# Changing a nanobody against a TrmB regulator

The target is a TrmB transcriptional regulator from Chloroflexota.

Target sequence: MDTTRYPSDSPAGIILRYLQRHARATVKELADLIGVSTTAVRDHLVHLQAEGMVEVTSERSGPGRPRLVYSLSEKAQKSFPKQYDRLISTLLRELIELEGEGKVEQLLDRVSQRLASEYADRMAGSDVAARLNELRALLEQRGVPAEIDPEGDVLRLFACPYYDVAADYPEVCSMERRMIEYVLGEKLVLEDTIRAGAHNCRFVLRPQDIPLTMTPPAADPTTEV

Starting nanobody, numbered sequentially along the chain: QVQLQESGGGVVGPGGSLRLACAFSGRTFSDYSMAWFRQTPGEERDFVAAIGQDGSRTSYGDFVEGRFTITRDNAKNTVNLQMNFLKPEDTADYYCAAGDGFTLEGYMDYWGQGTQVTVSS

In silico complex, binder last:
Amino acid sequence: MDTTRYPSDSPAGIILRYLQRHARATVKELADLIGVSTTAVRDHLVHLQAEGMVEVTSERSGPGRPRLVYSLSEKAQKSFPKQYDRLISTLLRELIELEGEGKVEQLLDRVSQRLASEYADRMAGSDVAARLNELRALLEQRGVPAEIDPEGDVLRLFACPYYDVAADYPEVCSMERRMIEYVLGEKLVLEDTIRAGAHNCRFVLRPQDIPLTMTPPAADPTTEV
Amino acid sequence: QVQLQESGGGVVGPGGSLRLACAFSGRTFSDYSMAWFRQTPGEERDFVAAIGQDGSRTSYGDFVEGRFTITRDNAKNTVNLQMNFLKPEDTADYYCAAGDGFTLEGYMDYWGQGTQVTVSS
């Protein structure tokens, strides 16, 4: 649950947490729980229902008034805190202990390829520039603000979807760079990261080819690509 | 942009020791993982050792068998490879590399010029 919007000590937060534990409740049950009037509880439930957080069902057991029974909506169930960053960090730690860091890096490369295919399935562009623009748009839809420089050779991401994991496991930054490389079909250099304190993660398209079997001489600034 | 300069190579007898150093310049050193690779003529490049951005995690090629130690000094912008109990099969050109991966050669973006290590009887 979003504790900024529904603080745990607020009536709304108490109602939502109760419904999480007990699946359903009547107005009387919630009034007894919170220690307030049924009128006050109804006011809270009206607001929660209007925000799409609770659903109401009428239950009948014969002649007379039906009972109103409240439960969490699907939206509310999705609002509770996720522990994905902690789970992934713990998994990576255990995998490193069992298989070593080299094997985990290889595993993350396979993750890069799979994630890249999911992005590629949503793209139509046939060249790098078109695919870069499509990727930027998909990242924005995902909540990651992104920019492409005017020359089309630098992609900047202004949020890190893996921030809490990357703080302890910078391999996920490499995984993200490799994913983008697979999407674009082009080599990238990751020069700056939010993890390391920069304002954005900076991915530069193919700044220079360096032969694997030789070391190039020191770069002459007038000849840099 | 990033420049890497190796030093410390030379000729040593079997069982001897050498300390390689790599000076990093041009960008913020703490943004990069660092690695050493080696190559003998006509062979593929072999992974030797890698160290993560903050120095807390390291990896070594299987042939190292505890004989080498990689360290980094983020205040001096250097990475070092202490090589002990050297064998003739350790003879190679040793290359310093920088990137955001550290055991996969294809993800190293910058390479030094290399320094020759020769282990001879």

Nothing here is measured: all structures and binding effects are computational predictions.

## Trial 1: G106E/Y107F

In the binder's CDR3, Gly106 has no steady contact and Tyr107 rests against target Arg178. Does G106E/Y107F leave binding intact?

Prediction: No, it impairs binding. No reliable pose emerges to explain why, and the starting design remains the incumbent.

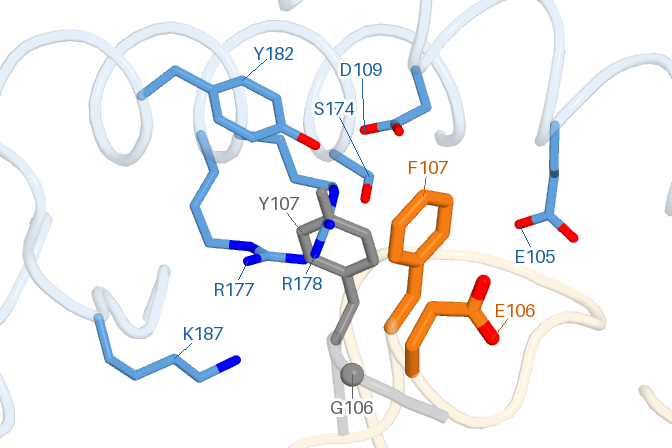
G106E/Y107F near target Arg177 and Arg178, with old side chains gray, new ones orange and target residues blue. Dashes in these pictures mark polar contacts in a single prediction; only those that persist from model to model count as bonds in the text.

## Trial 2: Q53W/D100F

Gln53 in CDR2 touches target Pro170 and Arg195. Asp100 in CDR3 hydrogen-bonds to target Ser174, salt-bridges to Arg177 and touches Leu190. Would Q53W/D100F lose grip on the target?

Prediction: Yes, its grip would loosen. The two aromatic rings cannot be placed with confidence, and the pair is dropped.

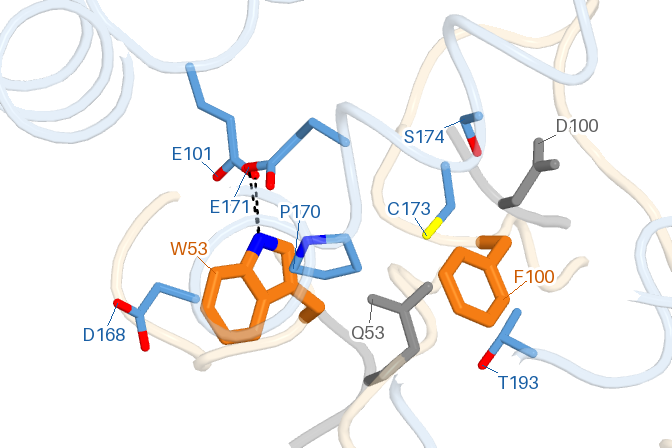
Q53W/D100F beside target Pro170, Ser174 and Thr193.

## Trial 3: G101A/D109P

In CDR3, the Gly101 backbone hydrogen-bonds to target Ser174, while binder Asp109 pairs with target Lys187 and touches Val189. Is G101A/D109P worse at binding than the incumbent?

Prediction: No, they're comparable, and the incumbent stays. In a different pose, Ala101 keeps the hydrogen bond and meets target Pro170 and Glu171, while Pro109 retains only Val189. Added packing may offset the lost salt bridge.

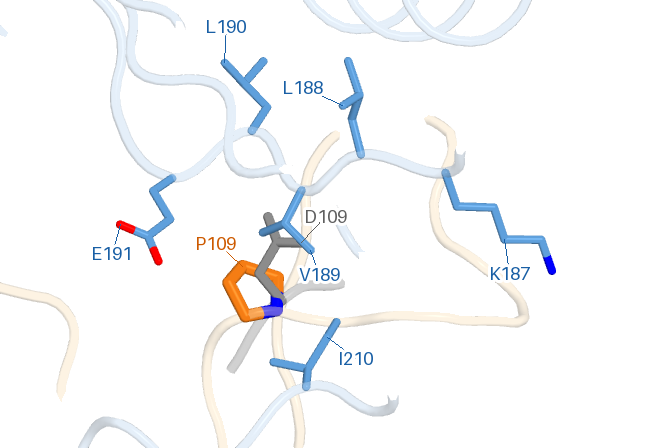
D109P beside target Lys187 and Val189.

## Trial 4: E105H/G106H

Neither Glu105 nor Gly106 in the binder's CDR3 steadily touches the target. I need a binder at least as good as the incumbent. Does E105H/G106H clear that bar?

Prediction: No, it falls short. Its pose is uncertain, and the contacts do not explain the loss.

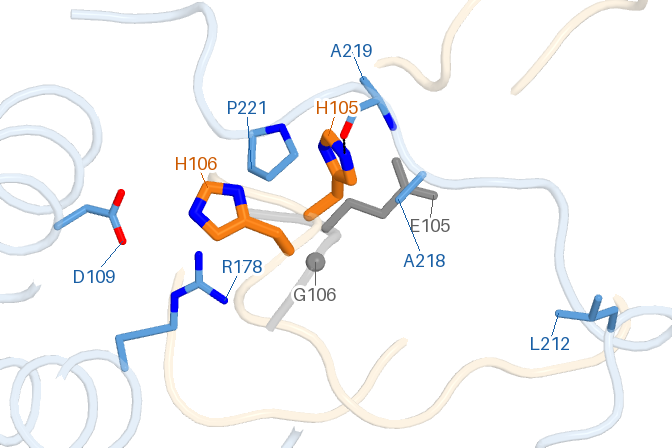
E105H/G106H near target Asp109 and Arg178.

## Trial 5: D100F/Y107F

In CDR3, Asp100 engages target Ser174, Arg177 and Leu190, and Tyr107 leans on target Arg178. Would D100F/Y107F help or hurt the interaction?

Prediction: Help, greatly, and this becomes the incumbent. The pose shifts, setting Phe100 against target Pro170, Leu190 and Thr193. Phe107 nestles among target Glu105, Leu108, Asp109, Glu171, Ser174 and Arg178, its backbone hydrogen-bonding to Ser174 and Arg177.

Burying both rings probably outweighs Asp100's lost salt bridge. Each change appears earlier in a losing pair, so they may depend on each other, but neither is tested alone.

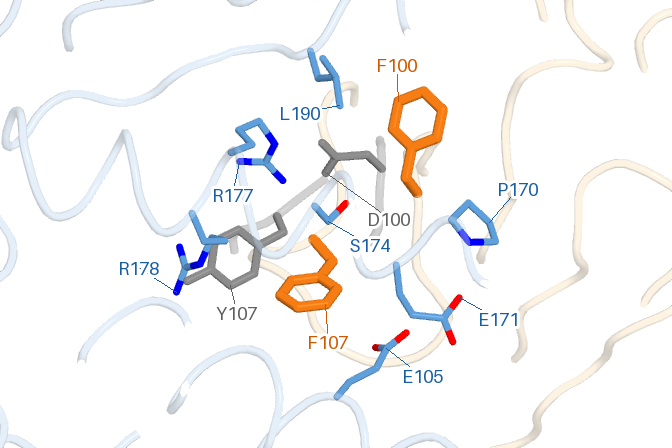
D100F/Y107F among target Pro170, Ser174, Arg178 and Leu190.

## Trial 6: F102P/D109E

CDR3's Phe102 touches target Glu101 and Glu171, and its backbone hydrogen-bonds to target Glu105. Binder Asp109 now salt-bridges to target Arg177 and hydrogen-bonds to the Leu190 backbone. What happens to binding with F102P/D109E?

Prediction: It gets much weaker, with no dependable pose. Proline lacks a backbone NH to donate, and the longer glutamate may overshoot aspartate's partners.

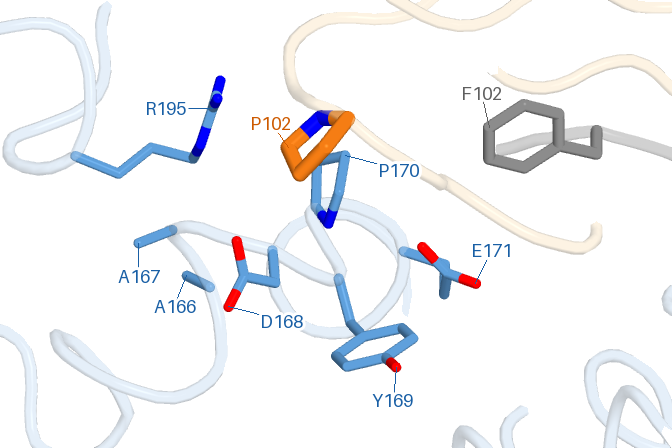
F102P, laid onto the earlier design's pose, near target Pro170 and Glu171.

## Trial 7: R27G/F102A

Arg27 in CDR1 salt-bridges to target Glu191 and Asp192, while binder Phe102 lies against target Glu101 and Glu171. Does R27G/F102A leave binding intact?

Prediction: No, it severely impairs binding, and the pose is unresolved. Losing the charge pairing, the ring's packing or both could be responsible.

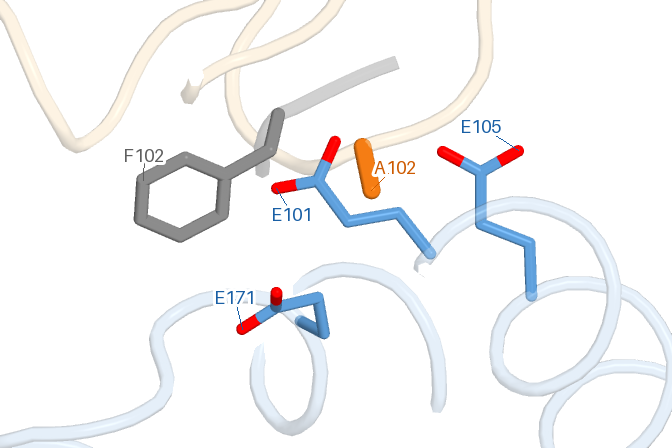
F102A beside target Glu101, Glu105 and Glu171.

## Trial 8: Q53E/G101W

Binder Gln53 touches target Pro170, and binder Gly101 only grazes target Glu105, Glu171 and Ser174. If Q53E/G101W were made, would it lose grip?

Prediction: Yes, its grip would loosen sharply, leaving no convincing pose. Tryptophan may crowd the loop, and glutamate may be unwelcome near an acidic surface.

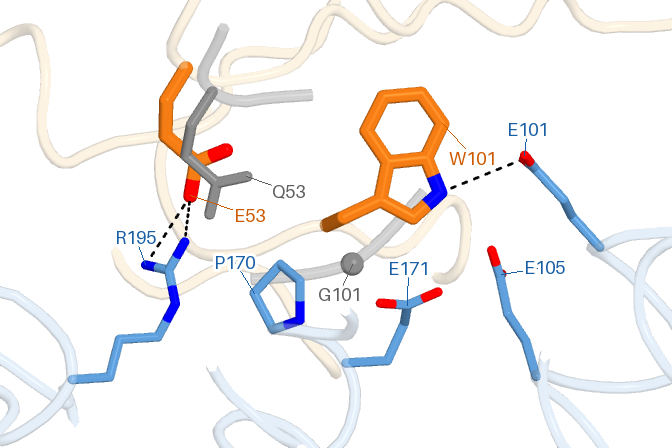
Q53E/G101W near target Glu105, Pro170 and Glu171.

## Trial 9: D31E/F102V

Asp31 in CDR1 brushes target Arg195 and Ala196, and binder Phe102 still rests on target Glu101 and Glu171. Is D31E/F102V worse at binding than the incumbent?

Prediction: Yes, far worse, and its placement is uncertain. Small, branched valine may be a poor substitute for the ring, though Glu31 could contribute.

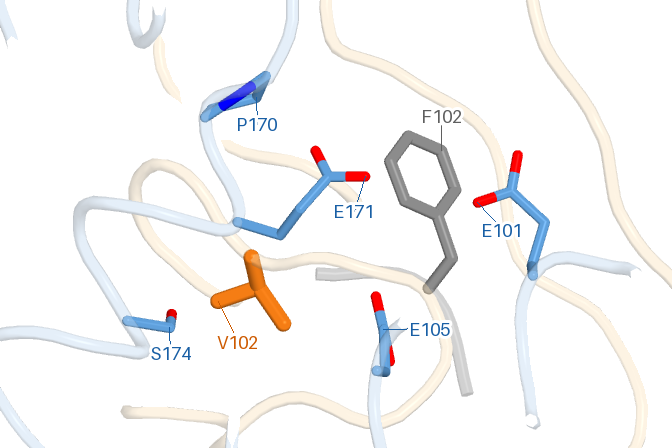
F102V, laid onto the earlier design's pose, near target Glu101 and Glu171.

## Trial 10: S33H/F100T

Ser33 in CDR1 makes no lasting contact, while binder Phe100 sits against target Pro170, Leu190 and Thr193. I need to at least match the incumbent. Does S33H/F100T manage that?

Prediction: No, it falls far short and yields no trustworthy pose. Threonine probably covers too little of this largely nonpolar patch, and histidine may add crowding.

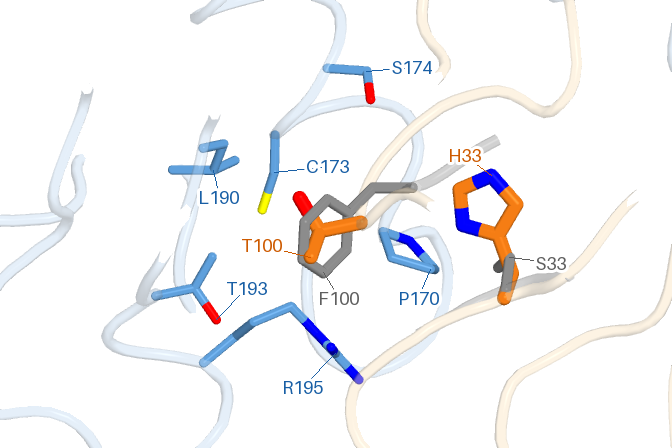
S33H/F100T, laid onto the earlier design's pose, near target Pro170, Leu190 and Thr193.

## Trial 11: Q53W/G106E

Binder Gln53 touches target Pro170, and the binder's Gly106 backbone now hydrogen-bonds to target Arg177. Would Q53W/G106E help or hurt?

Prediction: Help, and both changes are carried forward. Both contacts survive, and Glu106 also lies against target Arg178. Binder Asp31 settles onto target Ala196, and the binder's Gly101 backbone bonds to target Ser174.

An indole plausibly suits proline's ring, as an acid suits the nearby arginines. Both changes appear in losing pairs on the starting design, so context seems to matter.

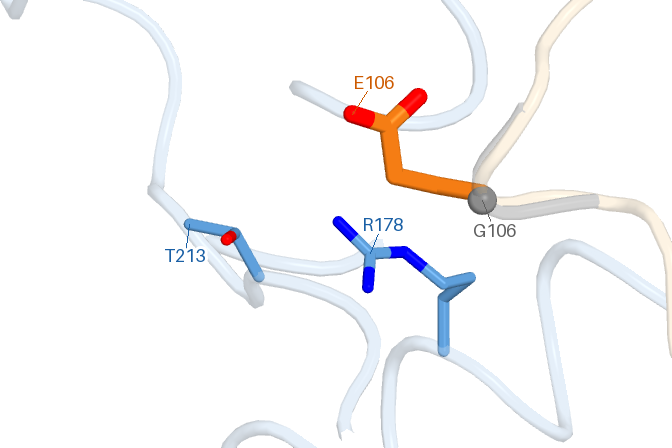
G106E beside target Arg178 and Thr213.

## Trial 12: E106K/F107Y

Binder Glu106 contacts target Arg177 and Arg178, and binder Phe107 is surrounded by target helix residues, including Leu108. What happens to binding with E106K/F107Y?

Prediction: It gets much weaker, and the pose shifts. Lys106 pairs with target Glu105 but sits near positively charged Arg178. Tyr107 hydrogen-bonds to that same glutamate but loses target Leu108, Asp109 and Glu171. Repulsion and poorer ring burial probably outweigh the new polar bonds.

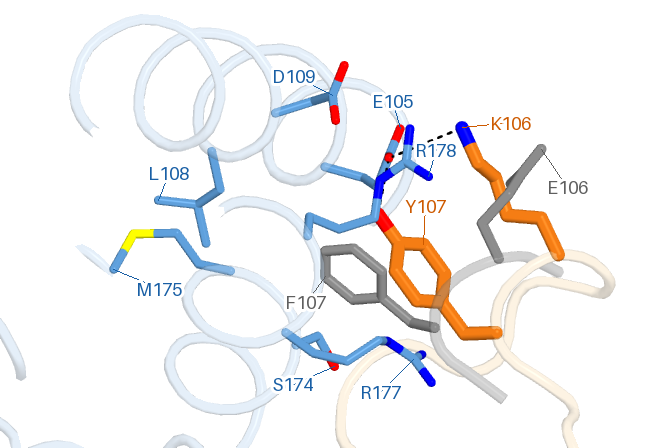
E106K/F107Y among target Glu105, Leu108 and Arg178.

## Trial 13: F102K/F107H

Binder Phe102 now holds target Glu105 through a backbone hydrogen bond, while binder Phe107 spans target Leu108, Ser174 and their neighbors. Does F102K/F107H leave binding intact?

Prediction: No, it badly impairs binding, and no clear pose forms. The smaller, more polar histidine may fill Phe107's site poorly, though lysine's effect cannot be separated.

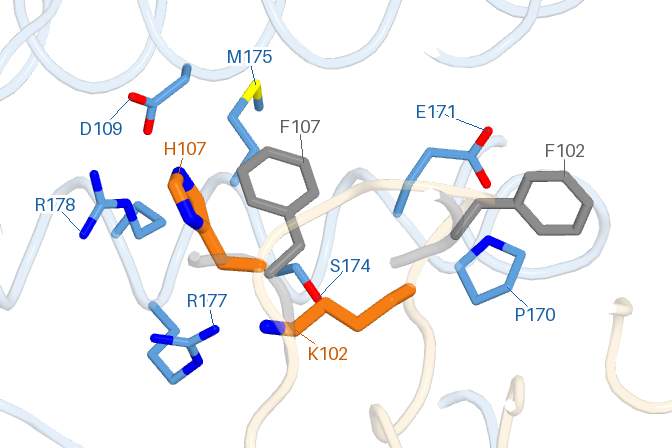
F102K/F107H, laid onto the earlier design's pose, near target Glu171, Ser174 and Arg178.

## Trial 14: Y32R/E106D

Tyr32 in CDR1 hydrogen-bonds to the backbone of target Glu191, and binder Glu106 meets target Arg177 and Arg178 without a salt bridge. Would Y32R/E106D lose grip?

Prediction: No, its grip would tighten, making it the incumbent. Arg32 reaches the backbones of target Leu190 and Glu191, and Asp106 salt-bridges to target Arg178 and Lys187, although binder Arg27 lets go of Glu191. The shorter acid may position its charge better, but either change could drive the gain.

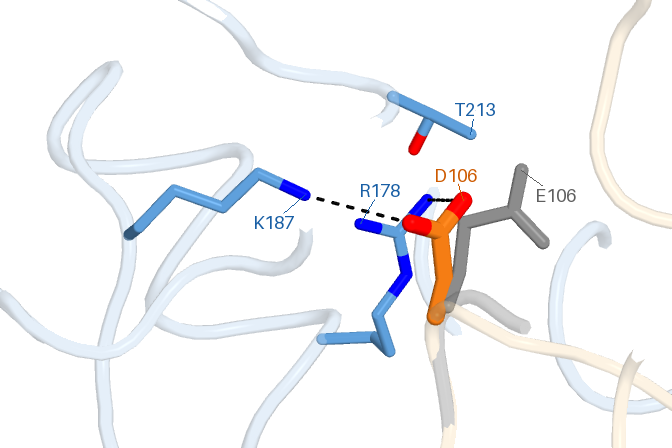
E106D beside target Arg178 and Lys187.

## Trial 15: F102H/D109W

Binder Phe102 contacts target Glu101 and Glu105. Binder Asp109 pairs with target Arg177, touches Val189 and hydrogen-bonds to the Leu190 backbone. Is F102H/D109W worse at binding than the incumbent?

Prediction: Yes, far worse, with no credible pose. Tryptophan cannot replace aspartate's charge pairing, a likely cost to which His102 may add.

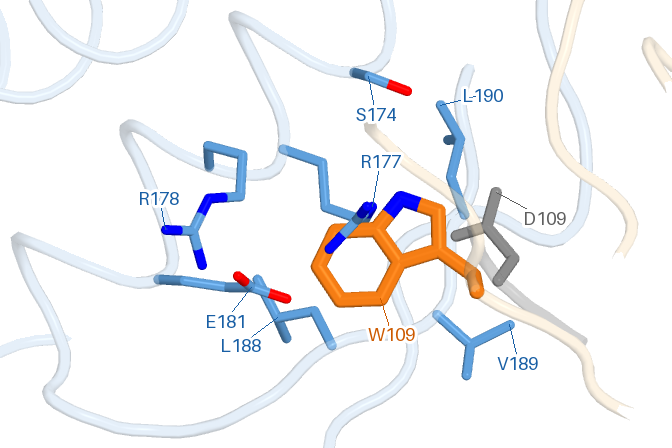
D109W, laid onto the earlier design's pose, near target Arg177, Val189 and Leu190.

## Trial 16: R32Y/D106R

Binder Arg32 bonds to the target backbone at Leu190 and Glu191, and binder Asp106 pairs with target Arg178 and Lys187. With the incumbent as my minimum, does R32Y/D106R clear the bar?

Prediction: No, it falls far short. Tyr32 keeps only the Glu191 bond. Arg106 gains a salt bridge to target Asp109 but loses aspartate's and sits near target Arg178, so the charge reversal probably contributes.

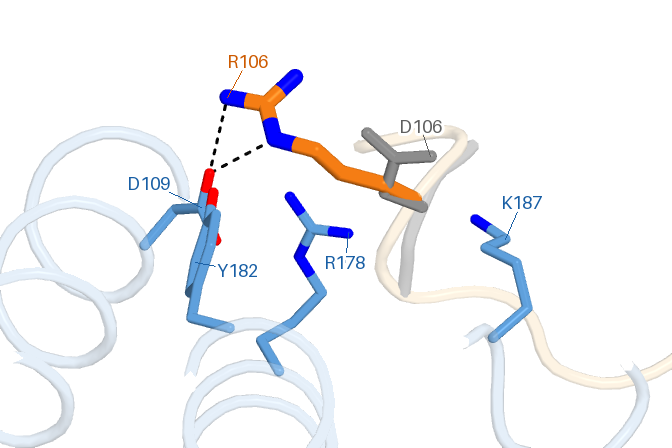
D106R near target Asp109, Arg178 and Lys187.

## The overall best: Y32R/Q53W/D100F/G106D/Y107F

The design from trial 14, which builds on trials 5 and 11, has a confidently modelled interface and is predicted to bind far better than the start.

Final sequence: QVQLQESGGGVVGPGGSLRLACAFSGRTFSDRSMAWFRQTPGEERDFVAAIGWDGSRTSYGDFVEGRFTITRDNAKNTVNLQMNFLKPEDTADYYCAAGFGFTLEDFMDYWGQGTQVTVSS

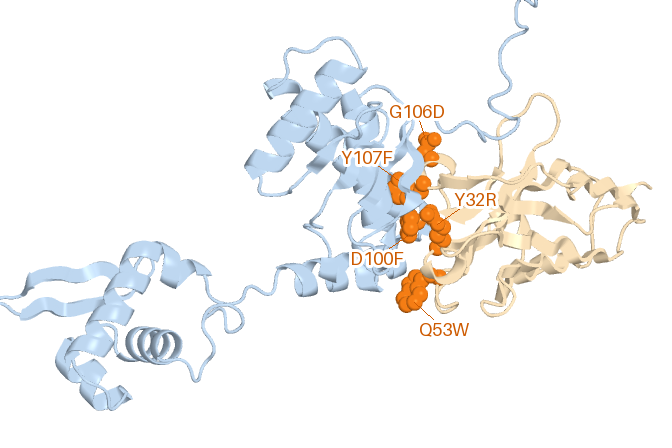
The whole final complex, with the target pale blue, the binder pale orange and side chains that differ from the start as orange spheres.

## What does this target want from a binder?

The predictions favor an interface carried by CDR3, with phenylalanines at 100, against target Pro170, Cys173, Leu190 and Thr193, and at 107, against target Leu108, Ser174 and Arg178. They favor aspartates at binder 106 and 109, facing target Arg177, Arg178 and Lys187, while the backbone of binder residues 102 to 104 holds target Glu105.

Around this core, the favored design uses arginines: Arg32 for the target backbone at Leu190 and Glu191, Arg27 for target Asp192, and the unvaried Arg57 for target Glu101 and Glu171. Binder Trp53 has no steady final contact, so its value is uncertain.

The predictions disfavor positive charge at binder 106, polar replacements for Phe100 or Phe107, and tryptophan at 101 or 109. Every variant replacing Phe102 is also predicted to bind far worse. Because all changes come in pairs, these preferences for single positions remain inferences.